# Reading a minibinder interface with orotate phosphoribosyltransferase

The target is orotate phosphoribosyltransferase from Pyrobaculum calidifontis: MKALIDAGVVKFGRFVLSSGIESPFYVDLRRALGHPDLVKWVVSGYLSALSRLKFDVLLGVATGGIPYASILGYLLQKPFGYVRAGAKGYGTMQAVEGADVAGLAAVVVDDVLTTGNSLINAIKAVREAGGEVVGALVFLDREQCGSQNVRRETGVEVFSVYKMRELLETLKPYIGEGHYRAAVEYLAKWSC

The starting design is a 64-residue minibinder: MITRKELYDKLREHSGDVPKFIEEFFEEYGIKSLDSPEFDEFFETLVEVMRDFIKNGITYDDYR

Predicted starting complex, target first:
Amino acid sequence: MKALIDAGVVKFGRFVLSSGIESPFYVDLRRALGHPDLVKWVVSGYLSALSRLKFDVLLGVATGGIPYASILGYLLQKPFGYVRAGAKGYGTMQAVEGADVAGLAAVVVDDVLTTGNSLINAIKAVREAGGEVVGALVFLDREQCGSQNVRRETGVEVFSVYKMRELLETLKPYIGEGHYRAAVEYLAKWSC
Amino acid sequence: MITRKELYDKLREHSGDVPKFIEEFFEEYGIKSLDSPEFDEFFETLVEVMRDFIKNGITYDDYR
């Protein structure tokens, strides 16, 4: 899986997250979109995880989830759409775009799970639009309490293709021992 | 050649462990790169299996 590093999807070093916390790694699944063969690998993971769910509609979380929900919806011939980021003080019904979700079983799709706040907000928006959220699906769970937060706040189970620890093991042959150790220590420090 | 039955059986065997399913499938079928014909065949077969699950209203667990 050197391709993830070469494409810049996973980087190691020193990164200041939006939270202000310093992380030894950075993940951006949006960069995979520039590499069609890598997109197929990412999508094969999503497809495999979806084998465990019965659903009517797929909704991507803006912005990183939208491409993958769209690819999955097209490949599976399922209605799809997305949930916009942010609210202007209006109800969340205007936040759901594309497929109508009223009375339907929806899977909410995102690329990377961190704190879970984006998923929580998207799940609430889908519910306010009349959808039943049967699961949330992410490619990567960074193991920073996000799945626990989503379950606690919404009752929705999060399915992940990779947990960050599993991804690190796959990448271990292509990164230095120092980067690997720093990442493992970071995960242990910020885990639940 | 990767068959639907082989892929279905392997997917079932690894129930819920997607990274392990993909890794072991790649090793068994000699998939060495993401731009290989073998990977393309794996991906096309996976899409077909998933479309069957959806058409029949079933999940992997139900298909057993």

The site centers on a target helix running from Asp37 to Arg52. It offers hydrophobic surface at Trp41 and Leu47, with small residues such as Ser44, Gly45, Ser48 and Ser51 around them. Target Leu75, Leu76 and Lys78 form one flank, and Val161 and Tyr162 the other. The binder covers this surface mainly with its second and third helices and its C-terminal tail.

All structures here are predicted, and each effect comes from comparing computed interfaces, not from measurement. Every mutant is made from and compared with the template, meaning the best design so far.

## 1. Ile22Leu

With Ile22Leu, in the binder's second helix, the modelled interface improves. Isoleucine only grazes target Trp41, Ser44 and Gly45; leucine keeps these light contacts and also brushes Tyr162. Moving the side-chain branch away from the backbone may suit both the helix and this shallow surface. The mutant becomes the template.

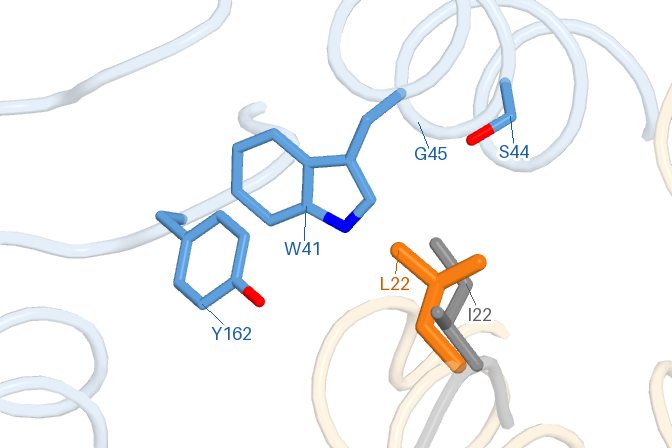
Ile22Leu, with the old side chain in gray, the new one in orange, and target Trp41, Ser44, Gly45 and Tyr162 in blue. Dashes in these pictures mark polar contacts in a single prediction; the text follows the consensus of the predictions, so the two can differ.

## 2. Met50Phe, Gly57Thr, Ile58Val, Asp62Thr

The calculation strongly disfavors combining Met50Phe, Gly57Thr, Ile58Val and Asp62Thr. In the third helix, Phe50 keeps methionine's contacts with target Leu47, Leu50 and Ser51 and adds Leu76, but binder Phe43 and Phe53 lose packing. The replaced tail residues all release target Lys54, giving up a backbone hydrogen bond and a salt bridge. Either the rigid ring or the loosened tail could be responsible.

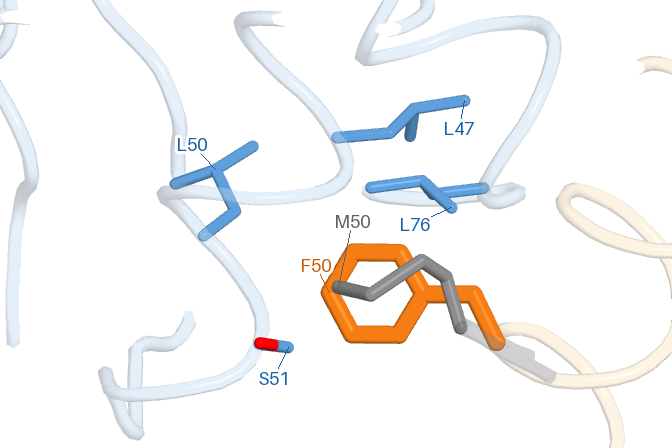
Met50Phe beside target Leu47, Leu50, Ser51 and Leu76.

## 3. Val18Ala, Pro19Ser, Phe25Met, Ile54Ala

Val18Ala, Pro19Ser, Phe25Met and Ile54Ala together improve the modelled interface. In the second helix, Ala18 keeps target Ser48, Ala49 and Val161 but leaves Gly45, while Ser19 keeps Tyr162 and leaves Val161. Position 25 has no lasting contact in either form. Ala54 gives up target Leu76 and gains a backbone hydrogen bond to Lys78.

Binder Leu22 now rests against target Ser44, so smaller side chains may let the helices settle differently, though no single replacement can be credited. All four are carried into the new template.

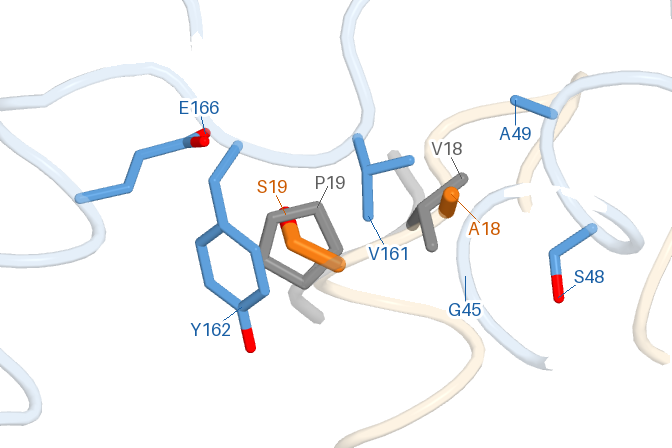
Val18Ala and Pro19Ser with target Gly45, Ser48, Ala49, Val161 and Tyr162.

## 4. Gly16Gln

The modelled interface deteriorates with Gly16Gln, in the loop before the second helix. Glycine skims target Ala49, Ser51 and Arg52, whereas glutamine hydrogen-bonds to Arg52. Despite further gains, binder Ala18 loses target Ser48 and binder Phe43 loses target Leu47. The new bonds seem to come at the expense of central packing.

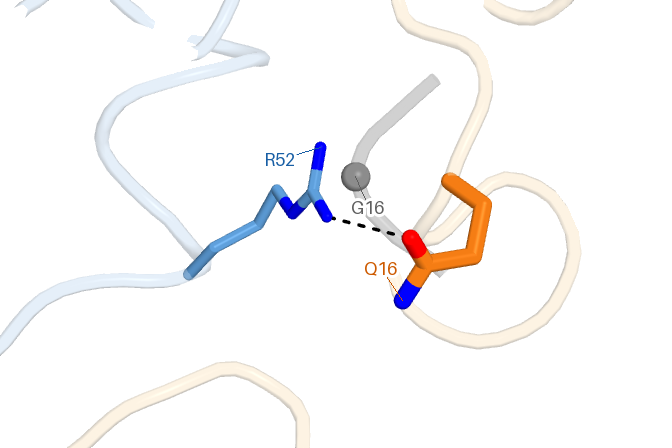
Gly16Gln near target Arg52, with the old binder laid onto the new pose.

## 5. Ser15Asp, Leu34Arg, Asp35Asn, Phe53Met

A mutant carrying Ser15Asp, Leu34Arg, Asp35Asn and Phe53Met is disfavored. Loop residue Leu34 lies against target Asp37, Leu38 and Trp41, and arginine retains only Trp41. Asn35 removes a like-charge pairing with target Asp37, while Asp15 stays marginal. Met53 still meets target Ser51, but binder Tyr60 loses its backbone hydrogen bond there. These losses plausibly outweigh the charge relief.

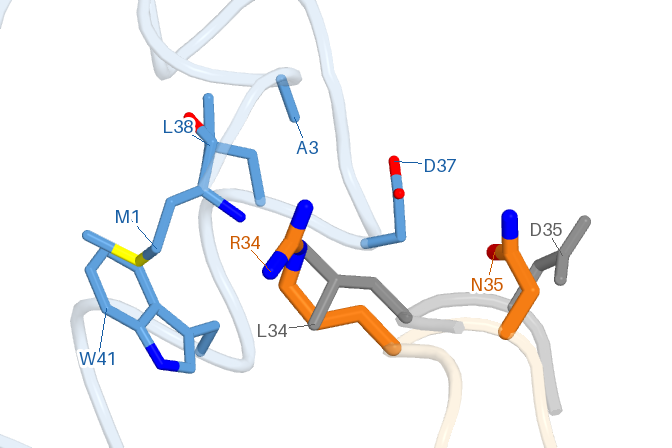
Leu34Arg and Asp35Asn with target Asp37, Leu38 and Trp41.

## 6. Gly16Asp, Phe39Ile, Phe43Tyr, Arg51Tyr

With Gly16Asp, Phe39Ile, Phe43Tyr and Arg51Tyr, the modelled interface deteriorates sharply. The binder cannot be placed reliably, so its new contacts are unknown. In the template, Phe39 covers target Lys40 and Trp41, and Phe43 spans Lys40, Val43, Ser44 and Leu47. Disturbing this aromatic pair is one possible cause.

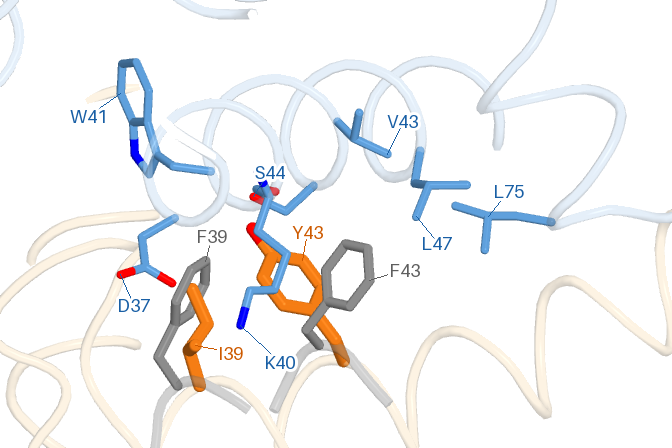
Phe43Tyr and Phe39Ile near target Lys40, Trp41, Val43, Ser44 and Leu47, with the mutant laid onto the template's pose.

## 7. Leu11Asn, Leu34Lys, Asp40Tyr, Leu46Phe

Leu11Asn, Leu34Lys, Asp40Tyr and Leu46Phe are heavily disfavored as a set, and the predicted arrangement is too uncertain to interpret. Binder positions 11 and 34 turn polar, the acid that pairs with target Lys40 disappears, and a bulky ring replaces the leucine facing target Ser44 and Leu47. Any of these could contribute.

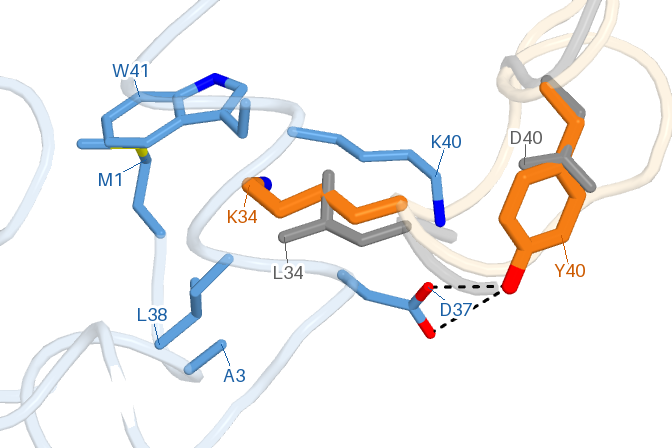
Leu34Lys and Asp40Tyr with target Asp37, Leu38, Lys40 and Trp41.

## 8. Val47Phe

Val47Phe, in the binder's third helix, is disfavored by the calculation. Both side chains lean on target Leu75, but binder Arg51 loses its hydrogen bond to that residue's backbone. The ring may crowd this flank, and contacts gained elsewhere do not compensate.

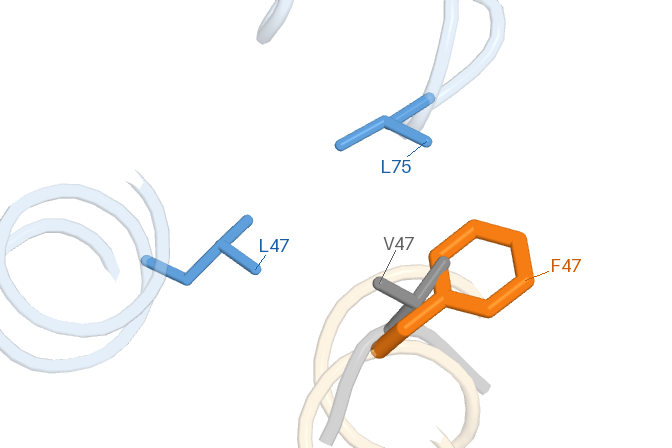
Val47Phe beside target Leu47 and Leu75.

## 9. Gly16Trp, Phe43Asp, Arg51Phe, Asp62Ile

Combining Gly16Trp, Phe43Asp, Arg51Phe and Asp62Ile makes the modelled interface deteriorate greatly, leaving no trustworthy placement. Aspartate at binder position 43 would put a charge against target Val43 and Leu47, where shedding its water should be costly. The side chains that bond to target Leu75 and Lys54 are also gone, so the cause is not isolated.

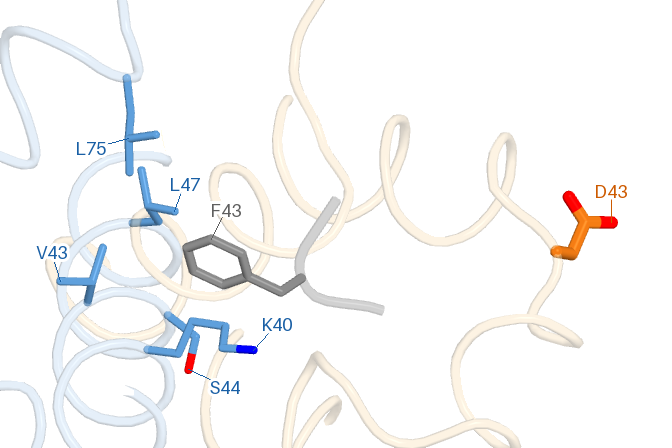
Phe43Asp near target Lys40, Val43, Ser44 and Leu47, with the mutant laid onto the template's pose.

## 10. Leu11Gly, Ser15Asp, Leu22Ala, Asp35Glu

The mutant with Leu11Gly, Ser15Asp, Leu22Ala and Asp35Glu is strongly disfavored. Shortening Leu11 abandons target Ser48 and Ser51, and shortening Leu22 abandons Ser44. Asp15 remains peripheral, and Glu35 keeps a negative charge near target Asp37. Binder Tyr60 also loses its backbone bond to target Ser51. Missing leucine packing is a likely contributor, and glycine may destabilize the first helix.

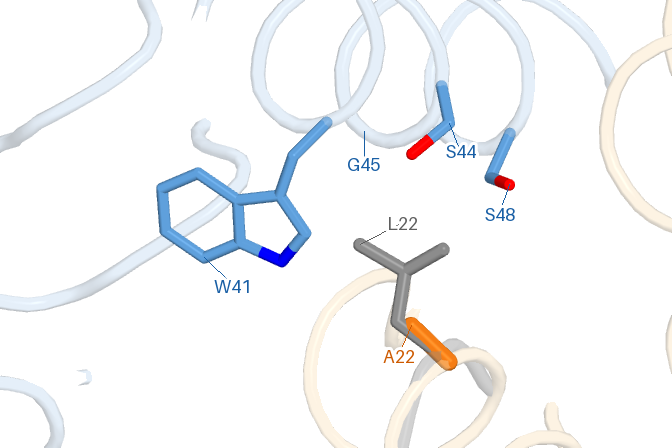
Leu22Ala with target Trp41, Ser44, Gly45 and Ser48.

## 11. Leu11Phe, Leu34Gly, Phe43Gln, Met50Ala

Leu11Phe, Leu34Gly, Phe43Gln and Met50Ala bring a large deterioration in the modelled interface. Gly34 and Gln43 exchange broad packing for hydrogen bonds to target Lys40 and Ser44, respectively. Ala50 scarcely reaches target Leu47, and Phe11 keeps Ser48 but loses Ser51. Scattered polar bonds appear to be a poor substitute for buried hydrophobic surface.

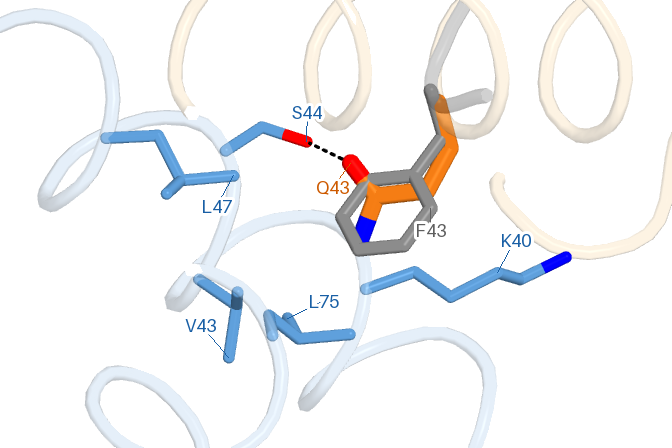
Phe43Gln with target Lys40, Val43, Ser44, Leu47 and Leu75.

## 12. Asp35Tyr

Asp35Tyr leaves the modelled interface essentially unchanged. The loop aspartate sits near the like-charged target Asp37, whereas tyrosine lies against it and forms a hydrogen bond. The contacts do not explain why this brings no benefit, though water may already screen the repulsion. The template keeps Asp35.

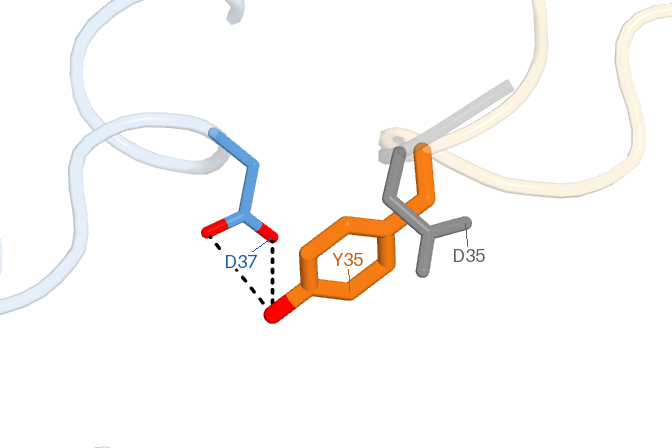
Asp35Tyr beside target Asp37.

## 13. Leu11Phe

On its own, Leu11Phe in the first helix is disfavored. The ring meets target Ser48 and Ser51 just as leucine does, and binder Leu22 gains target Gly45. No lost contact accounts for the result; leucine's shape may simply fit better.

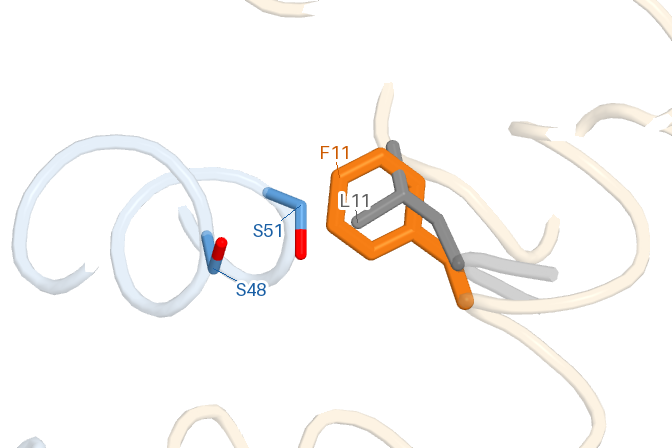
Leu11Phe with target Ser48 and Ser51.

## 14. Tyr60Phe

When the tail receives Tyr60Phe, the modelled interface deteriorates. The backbone hydrogen bond to target Ser51 survives, as does packing with Ser51 and Arg52. The residues differ only by a hydroxyl, which seems to matter for a reason these contacts do not reveal.

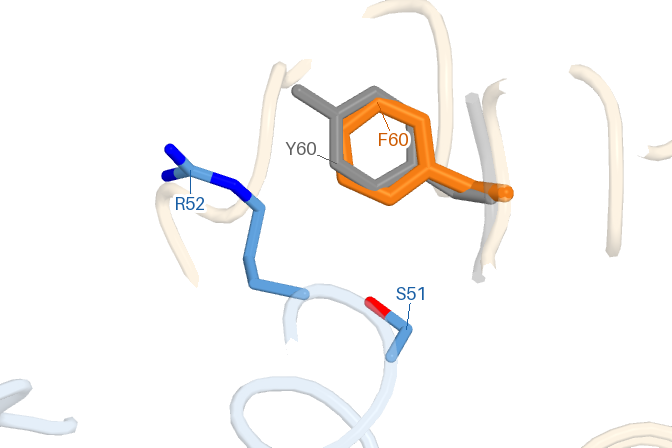
Tyr60Phe with target Ser51 and Arg52.

## 15. Arg51His

The calculation is about neutral on Arg51His, in the third helix. Arginine's hydrogen bond to the backbone of target Leu75 gives way to histidine packing against Leu76 and Gln77. This looks like an even trade, and the template retains arginine.

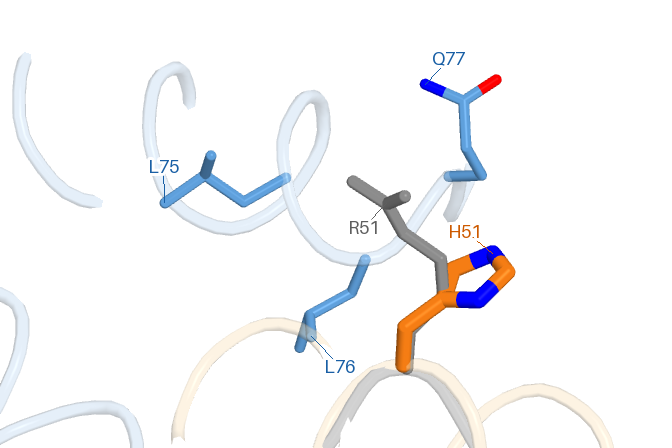
Arg51His beside target Leu75, Leu76 and Gln77.

## 16. Ala54Asp

Ala54Asp, late in the third helix, is disfavored. Aspartate forms a salt bridge with target Lys78 in place of alanine's backbone hydrogen bond. Meanwhile, binder Thr59 loses its packing with target Arg52, Leu53 and Lys54. An attractive local charge pair may therefore cost the tail part of its grip.

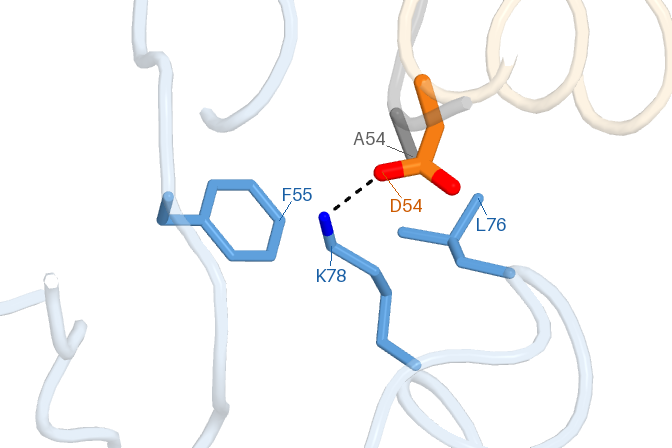
Ala54Asp with target Phe55, Leu76 and Lys78.

## 17. Ala18Gln, Phe21Leu, Phe26Val, Phe42Met

The modelled interface deteriorates markedly under Ala18Gln, Phe21Leu, Phe26Val and Phe42Met. Gln18 keeps alanine's partners, but Leu21 only brushes target Ser48, Val26 loses target Trp41, and Met42 drops a faint contact with target Ser44. Removing these rings probably thins the interface and may also loosen the binder's core.

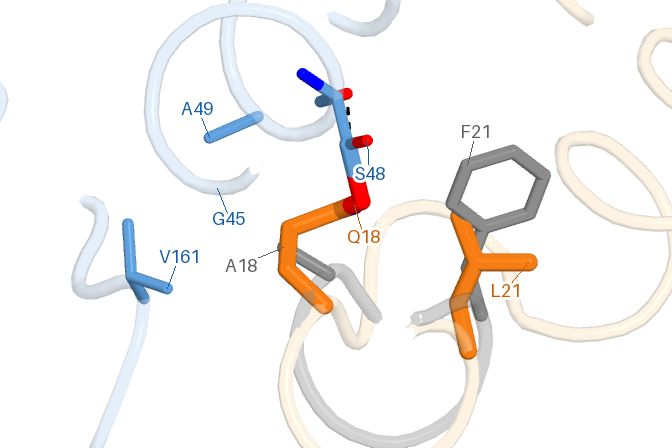
Ala18Gln and Phe21Leu with target Gly45, Ser48, Ala49 and Val161.

## 18. Leu7Val, Lys20Ala, Thr45Met, Phe53Tyr

Leu7Val, Lys20Ala, Thr45Met and Phe53Tyr make little difference to the calculation. The first three positions have no persistent target contact before or after, and Tyr53 preserves the ring's packing against target Ser51. That likely explains the tolerance, and the template stands.

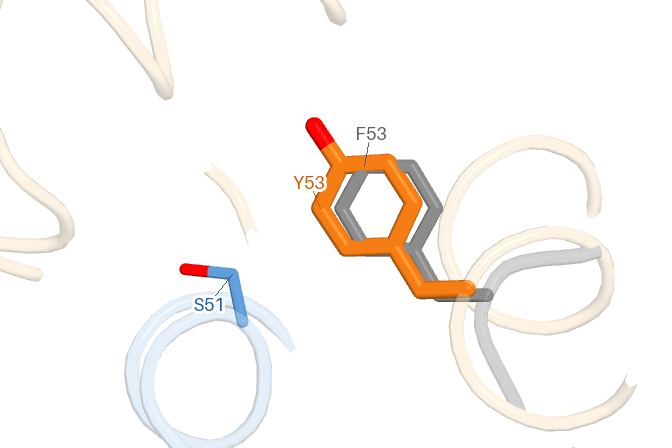
Phe53Tyr beside target Ser51.

## The resulting design

The best design is mutant 3: MITRKELYDKLREHSGDASKFLEEMFEEYGIKSLDSPEFDEFFETLVEVMRDFAKNGITYDDYR

It carries Val18Ala, Pro19Ser, Ile22Leu, Phe25Met and Ile54Ala. Its interface is confidently predicted and is strongly favored over that of the starting design.

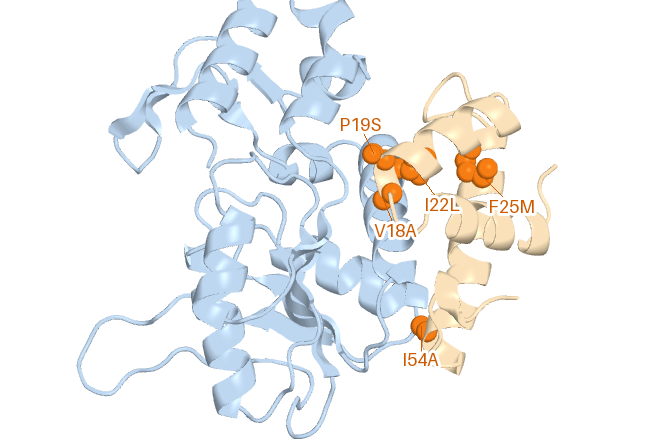
The whole final complex, with the target in pale blue, the binder in pale orange, and side chains that differ from the start as orange spheres.

## What this target wants

The predictions favor broad hydrophobic coverage of the target's central helix. Binder Phe26, Leu34 and Phe39 gather around target Trp41, while Phe43, Leu46 and Met50 cover target Leu47, and Leu11 and Phe21 meet target Ser48. Support for most of these positions comes from contacts and combined replacements. Single replacements specifically favor leucine over isoleucine at binder position 22, leucine over phenylalanine at 11, and valine over phenylalanine at 47.

At the edges, the calculation prefers small binder residues: Gly16, and Ala18, Ser19 and Ala54, which arrive as a group with Met25. It favors a tail held along target Ser51 to Lys54 by binder Thr59, Tyr60 and Asp62, with tyrosine preferred to phenylalanine at 60. Binder position 35 tolerates tyrosine and 51 tolerates histidine.

The predictions argue against shrinking the central hydrophobic side chains or making them polar, and against adding a hydrogen bond or salt bridge that costs packing elsewhere.